# Designing a minibinder against ribonuclease VapC

The target is ribonuclease VapC from the PVC group.

Target sequence: MTVFVDTFALIAWLNPRDNAHGAVAAYLDGFSGQLVTTEWVLMDLADALAAPEARSTAVAFLKAVRADPLFEVVGYVPTAYQAGFDLFAARTDKSWSLTDCLSFGVMTARGLTEALTADHHFEQAGFRAIFKK

Starting binder sequence: MKVLIKLPEKQPKQVLLYVMKRFFGAKVLKDGELGGYDALAYSKKEGVTLLYDPKEDEYYFLVENEEKAKKVAEKLNKIGLKNYAKYLEYKER

In silico complex, binder last:
């Protein structure tokens, strides 16, 4: 089983005080499959943890993720960027961030249908947001 | 003989829990205690427990025997977590 990982789930996992921490932790306790994310999601996470007091946690976690053989990080691929940017440019009717559009492009190309997120934008894009509701 | 593995570089709790879950197939323990330590996660398969000493603010990997401790140490090294072992005597606290 392979699921896509959004910034939401990573933040929630790292912060025990996050409202979604319990749900994300419970899901990961029962999950032994493959995780997929993008370098753009990891950049988003690192930016969210840029404060000096969070910096060492961000660095340590990113190193562990990159060492995890069951957690694929989709690289800075120009064709993947272009697909996400084209979606972002085309859907002027949506509030989808560029990061989300890049994620949607990767999910589509990989045939992924489920994401570790509560962001309703994933549902608007036709994916299942596992922590929505 | 049980083995206590320590990381000389301090690591955040949530990172160690991630390591226990993803690399050792551990289950997170809600209110675990063992010999004055908080027992945070346990892998039956690998025979390793993540311990926290609240008095010293230190984390340890307690491994049930020397054979398994070598495997745990090797896996930690492969993921970039330098470590060293302390072998527990029958009077260890």
């Amino acid at each position: 089983m392979t699921v896509f990982v959004d910034t939401f789930a990573l933040i929630a996992w790292l912060n025990p005080r996050d409202n979604a921490h319990g749900a994300v932790a419970a899901y990961l306790d029962g999950f032994s499959g493959q995780l997929v994310t993008t370098e753009w999601v990891l950049m988003d996470l690192a930016d969210a943890l840029a404060a000096p007091e969070a910096r060492s946690t961000a660095v340590a976690f990113l190193k562990a993720v990159r060492a995890d053989p069951l957690f694929e990080v989709v690289g800075y691929v120009p064709t993947a960027y272009q697909a996400g940017f084209d979606l972002f440019a085309a859907r002027t009717d949506k509030s989808w961030s560029l990061t989300d559009c890049l994620s949607f492009g990767v999910m589509t190309a990989r045939g992924l249908t489920e994401a570790l997120t509560a962001d309703h934008h994933f549902e608007q894009a036709g994916f299942r947001a596992i922590f929505k509701k | 003989m049980k083995v206590l593995i320590k990381l000389p570089e301090k690591q955040p709790k949530q990172v160690l829990l991630y390591v226990m879950k993803r690399f050792f197939g551990a289950k997170v323990l809600k209110d675990g205690e063992l010999g004055g330590y908080d027992a945070l996660a346990y892998s039956k398969k690998e025979g390793v427990t993540l311990l926290y000493d609240p008095k010293e603010d230190e984390y340890y990997f307690l491994v049930e025997n020397e054979e398994k401790a070598k495997k745990v140490a090797e896996k930690l090294n492969k993921i970039g977590l330098k470590n060293y072992a302390k072998y527990l005597e029958y009077k260890e606290r």

Every structure and outcome here comes from computer prediction, and none is an experimental measurement.

## Gln11Met/Gln14Asn/Leu17Ala

How does Gln11Met/Gln14Asn/Leu17Ala compare with the template, the best design so far and for now the starting binder? It ranks lower.

Met11 reaches the target's Ala60 better than glutamine does. In the binder's first helix, Asn14 keeps a hydrogen bond to the backbone of target Trp13 but leaves Leu14 and Pro16 for Trp13 and His21, while Ala17 loses leucine's contact with Trp13. Shortening these side chains may loosen the helix, though no swap can be singled out.

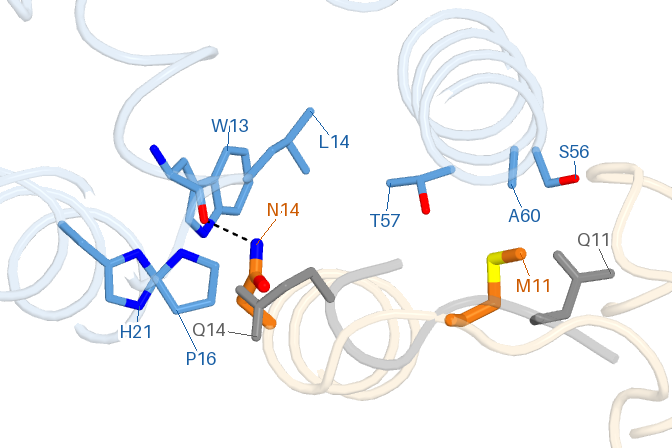
Gln14Asn and Gln11Met near target Trp13, Leu14, Pro16 and Ala60, with old side chains gray, new ones orange and target residues blue. These views use one predicted model apiece and draw its polar contacts as dashes; a bond that most other predictions lack is treated as absent in the text.

## Tyr18Phe

What happens when Tyr18Phe removes a hydroxyl from the first helix? The design is far less likely to bind, by the model.

Tyr18 lies against the target's Phe61, Ala64 and Val65 and hydrogen-bonds to its Asp68. Phenylalanine cannot make that bond, which may matter in this template, but no reliable structure emerges to confirm the cause.

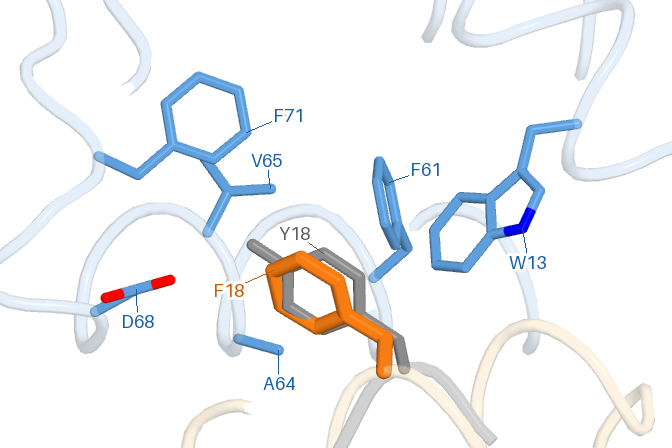
Tyr18Phe with target Phe61, Ala64, Val65 and Asp68.

## Gln14Lys/Phe23Met/Ile79Lys

What do two lysines and a methionine do in Gln14Lys/Phe23Met/Ile79Lys? They are predicted to destabilize the complex severely.

In the template, Gln14 bonds to the backbone of target Trp13, Phe23 covers the target's Ala67 and Asp68, and Ile79, from the second helix, also meets Ala67. Charges may sit poorly by these largely nonpolar surfaces, but the binder's placement becomes too uncertain to tell.

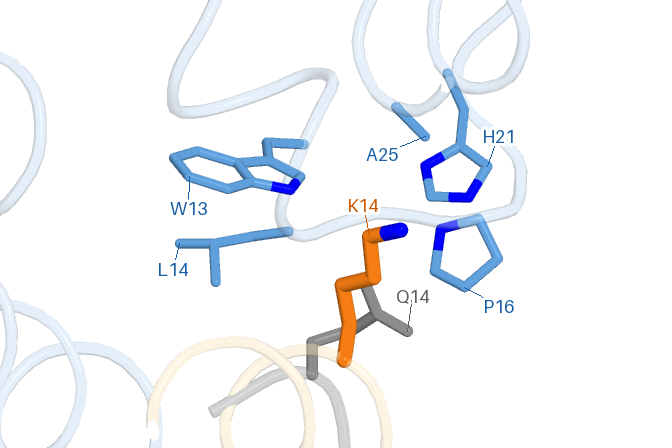
Gln14Lys beside target Trp13, Leu14 and Pro16.

## Tyr18Thr

Does Tyr18Thr, a hydroxyl without a ring, suit the helix? The design ranks far lower.

No dependable arrangement of the complex is found. Threonine is probably too short to cover the target's Phe61, Ala64 and Val65 or reach Asp68.

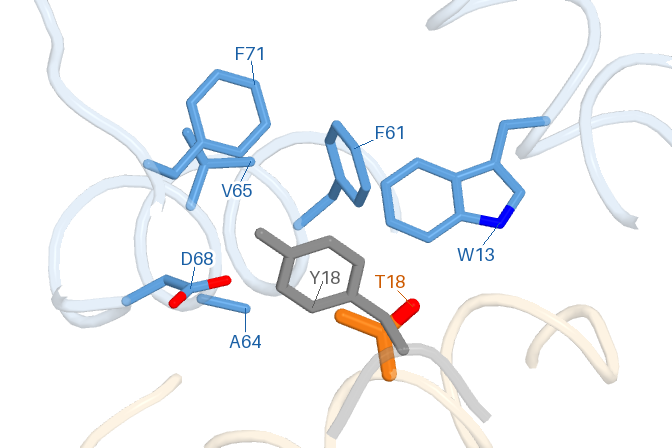
Tyr18Thr with target Phe61, Ala64, Val65 and Asp68.

## Val28Met

What comes of lengthening a loop side chain with Val28Met? The swap is predicted to stabilize the complex, and this design becomes the template.

Valine only grazes the target's Asp29. Methionine rests against it and adds a hydrogen bond through its own backbone, while binder Gln14 gains a backbone bond to target Trp13. The longer, flexible side chain seems to settle the loop onto the target.

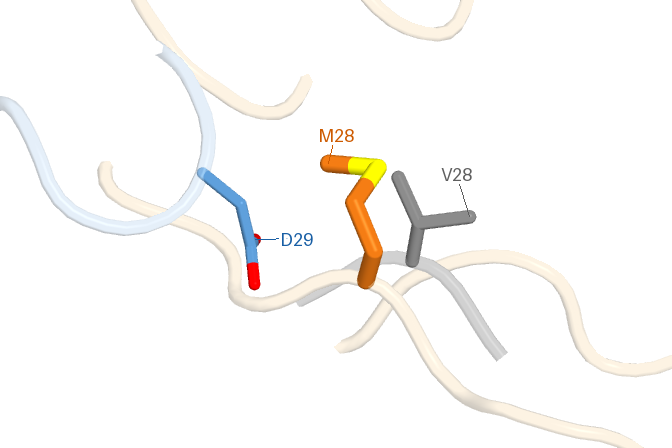
Val28Met beside target Asp29.

## Arg22Phe/Phe23His/Met28Asn

How does Arg22Phe/Phe23His/Met28Asn fare across helix and loop? By the model, binding is much less likely.

Arg22 forms a salt bridge with the target's Asp68, hydrogen-bonds to the backbone of Gly33 and Leu70, and leans on Leu35. Phenylalanine can supply none of those polar links. That is a plausible cause, but positions 23 and 28 also turn more polar, and the model cannot place the binder with confidence.

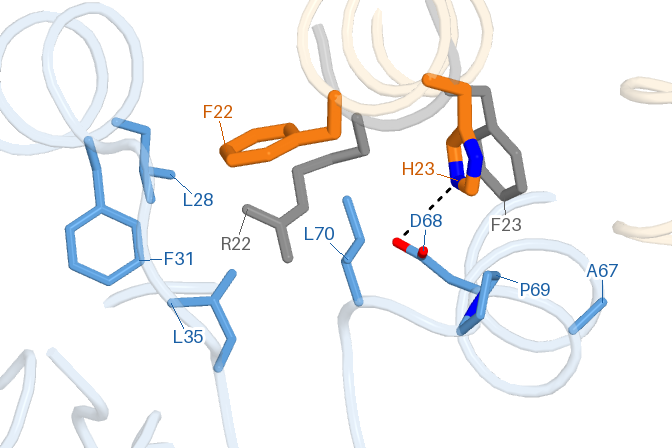
Arg22Phe and Phe23His near target Leu35, Ala67, Asp68 and Leu70.

## Phe23Ile

What if Phe23Ile trades a ring for a branched side chain? The design ranks lower.

Ile23 still touches the target's Ala67 and Asp68. The losses appear farther along the helix, where Gln14 gives up its hydrogen bonds to target Trp13 and Leu17 loses contact with the same residue. The different shape may shift how the helix sits.

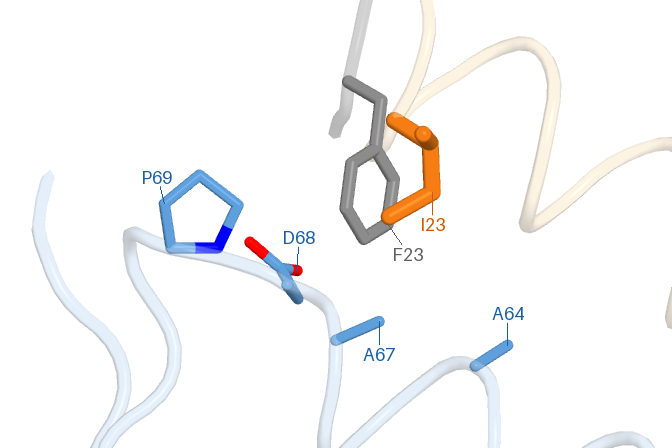
Phe23Ile beside target Ala67 and Asp68.

## Pro12Thr/Gln14Thr/Ile79Val

What is the effect of Pro12Thr/Gln14Thr/Ile79Val, all small branched replacements? A large destabilization is predicted.

Thr12, in a loop, stays on the target's Thr57, and Val79 meets Ala64 instead of Ala67. Thr14 touches target Trp13 and Leu14 but lacks glutamine's hydrogen bonds. Binder Val15 and Leu17 also lose their contacts, suggesting that the swaps together unseat the start of the helix.

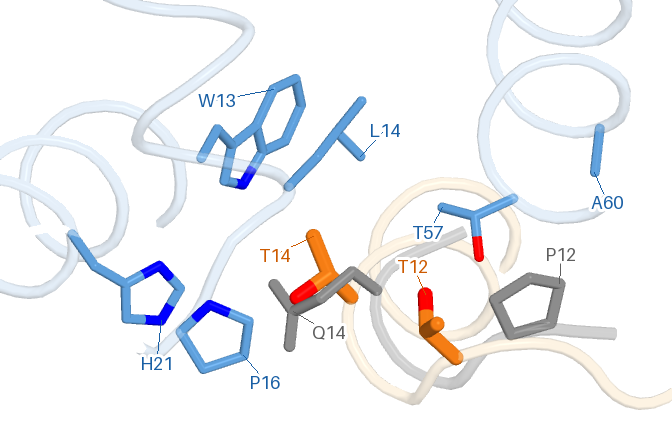
Gln14Thr and Pro12Thr near target Trp13, Leu14, Pro16 and Thr57.

## Tyr18Asn

How does a small amide do in Tyr18Asn? The design is far less likely to bind, by the model.

In this template, Tyr18 touches the target's Trp13 as well as Phe61, Ala64 and Val65. The asparagine version yields no trustworthy structure. As with threonine, a short polar group probably leaves this hydrophobic patch unfilled.

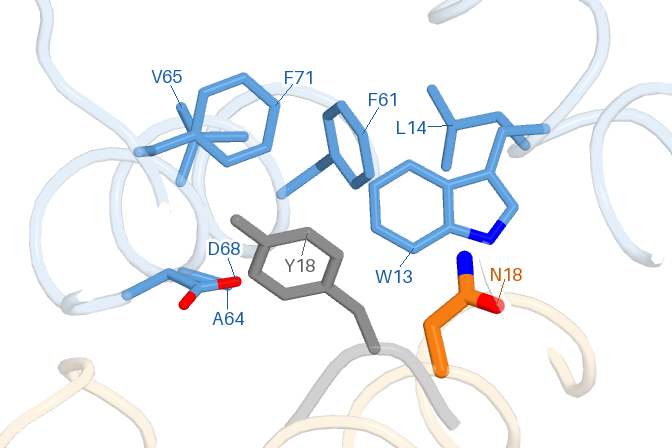
Tyr18Asn with target Trp13, Phe61, Ala64, Val65 and Asp68.

## Phe23Val

Where does Phe23Val leave the design? It ranks far lower.

Valine loses the target's Ala67 and Asp68 and merely brushes Ala64. Binder Glu9 gains a hydrogen bond to target Ser56, but Gln14 loses its bond to the Trp13 backbone and Val15 leaves Ala60. Valine appears too small to keep the helix in position.

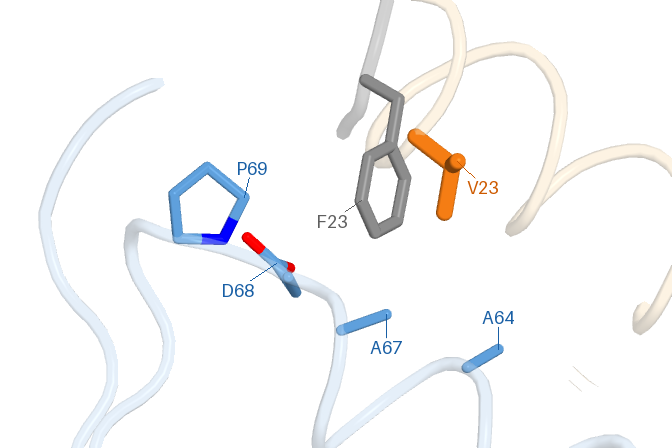
Phe23Val near target Ala64, Ala67 and Asp68.

## Met20Ala/Lys27Arg/Glu58Lys

What does Met20Ala/Lys27Arg/Glu58Lys do, spread over helix, loop and strand? The design is more likely to bind, by the model, and takes over as the template.

Lys27 hardly reaches the target's Asp29, whereas Arg27 lies against it, forms a salt bridge and hydrogen-bonds to its backbone. Binder Met28 also gains contact with target Trp13. Positions 20 and 58 make no lasting target contact before or after. Arginine offers the most visible explanation, but its share cannot be separated from theirs.

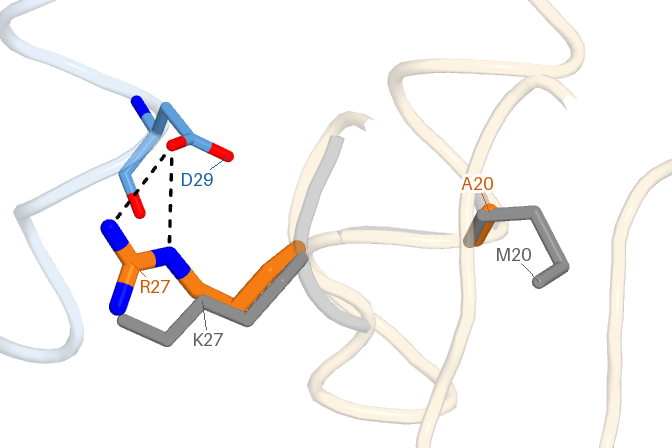
Lys27Arg and Met20Ala, with target Asp29.

## Phe23Ile with Arg27 present

How does Phe23Ile behave in the updated template? It is predicted to destabilize the complex.

Isoleucine again keeps the target's Ala67 and Asp68, and the changes lie elsewhere. Binder Val15 loses target Phe61, and Lys21 loses its contact with Asp29 and its bond to the Phe31 backbone. New contacts with the target's His21 and Lys63 evidently do not compensate.

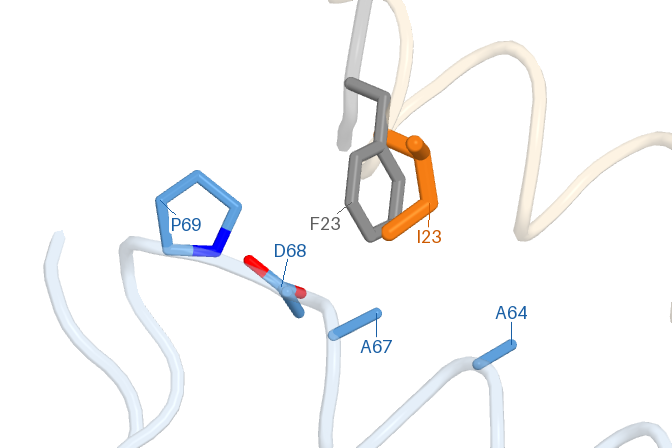
Phe23Ile with target Ala64, Ala67 and Asp68.

## Lys21Leu

What follows when Lys21Leu removes a charge from the first helix? The design ranks higher and is the new template.

Lysine hydrogen-bonds to the backbone of the target's Asp29 and Phe31. Leucine gives up those bonds and nestles against the target's Trp13 and Leu28. Binder Arg27 loses its bond to the Asp29 backbone but gains contact with Gly30. Burying nonpolar surface seems to be worth more here than the lost bonds.

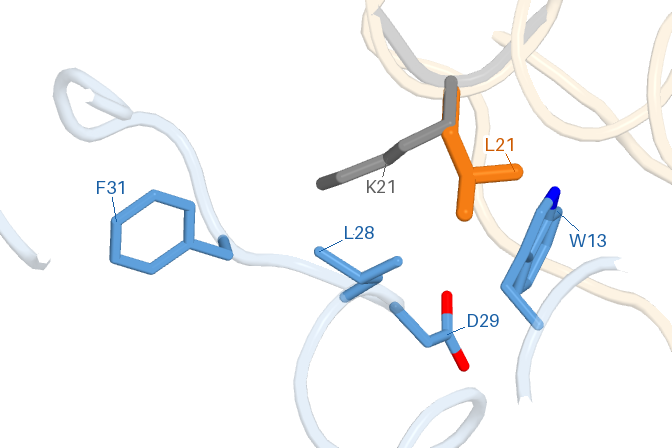
Lys21Leu among target Trp13, Leu28, Asp29 and Phe31.

## Lys13Leu/Tyr18Phe/Phe23Ile

How does Lys13Leu/Tyr18Phe/Phe23Ile compare with this template? It ranks about level, so the template stays.

Binder position 13 has no steady target contact either way. Phe18 loses the bond to target Asp68 but keeps the hydrophobic patch and adds Phe71. Ile23 holds Ala67 and Asp68, and Arg22 gains a bond to the target's Phe31 backbone. These contacts do not settle why swaps that were costly earlier are tolerated together here.

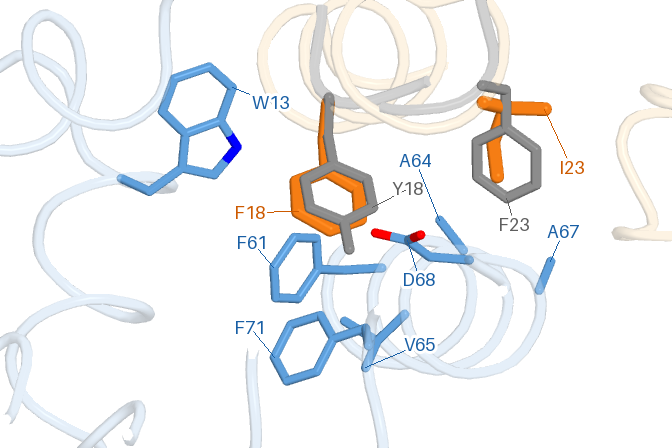
Tyr18Phe and Phe23Ile near target Phe61, Ala67, Asp68 and Phe71.

## Tyr18Phe with Leu21 present

What does Tyr18Phe do alone in this template? The design is about as likely to bind, by the model, and the swap is not kept.

Phe18 covers the target's Trp13, Phe61, Ala64, Val65 and Phe71 without bonding to Asp68. The same swap ranks far lower in the starting binder, so the swaps adopted since may give enough support to make the hydroxyl dispensable.

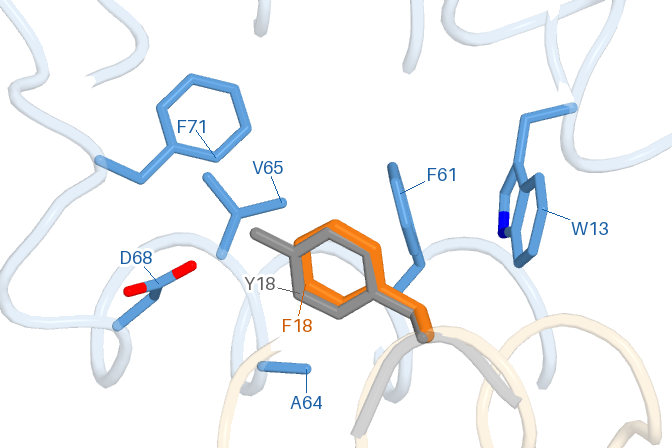
Tyr18Phe with target Trp13, Phe61, Asp68 and Phe71.

## Ala26Arg

What does another loop arginine bring in Ala26Arg? It is predicted to destabilize the complex strongly.

Like alanine, Arg26 only skims the target's Asp29. Binder Leu21 gains contact with Asp29, but Arg27 loses its salt bridge and its contacts with Asp29 and Gly30. The bulky, like-charged neighbor may displace Arg27 without taking over its role.

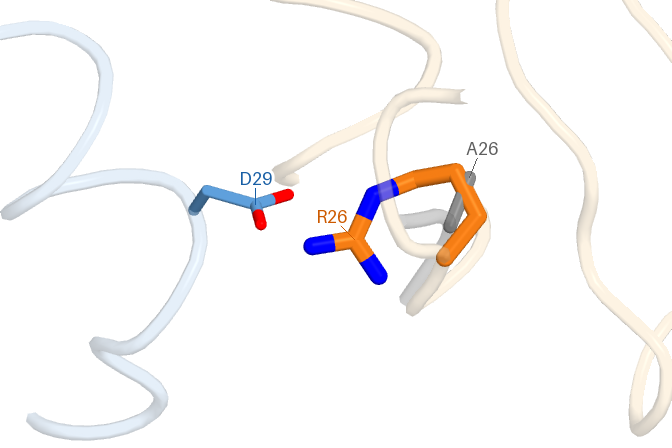
Ala26Arg beside target Asp29.

## What this target wants

The best design carries Met20Ala/Lys21Leu/Lys27Arg/Val28Met/Glu58Lys. It ranks far higher than the starting binder, and its interface is predicted with confidence.

Final binder sequence: MKVLIKLPEKQPKQVLLYVALRFFGARMLKDGELGGYDALAYSKKEGVTLLYDPKEDKYYFLVENEEKAKKVAEKLNKIGLKNYAKYLEYKER

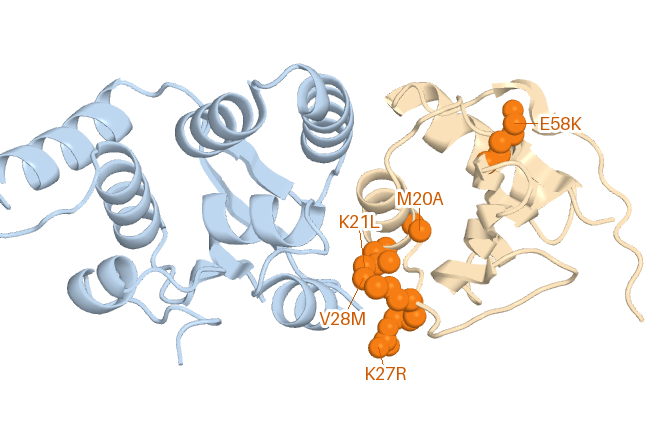
The whole final complex, with the target pale blue, the binder pale orange and side chains that differ from the start as orange spheres.

The predictions favor a helix that covers the target's hydrophobic surface. Binder position 18 needs an aromatic ring against target Trp13, Phe61, Ala64 and Val65, with tyrosine the safer choice across templates. Leu17, Leu21 and Met28 gather around target Trp13, Pro12 and Val15 cover Ala60, and Phe23 and Ile79 meet Ala67.

Polar links border this core in the favored design: binder Gln14 bonds to the backbone of target Trp13, Arg22 pairs with Asp68, and Arg27 pairs with Asp29. These three positions are only ever changed alongside others, so their individual importance is inferred.

The predictions argue against short polar residues at binder position 18, valine or a lone isoleucine swap at 23, and arginine at 26. They favor leucine over lysine at 21, methionine over valine at 28, and a small alanine at 26, which appears to leave Arg27 free to reach the target.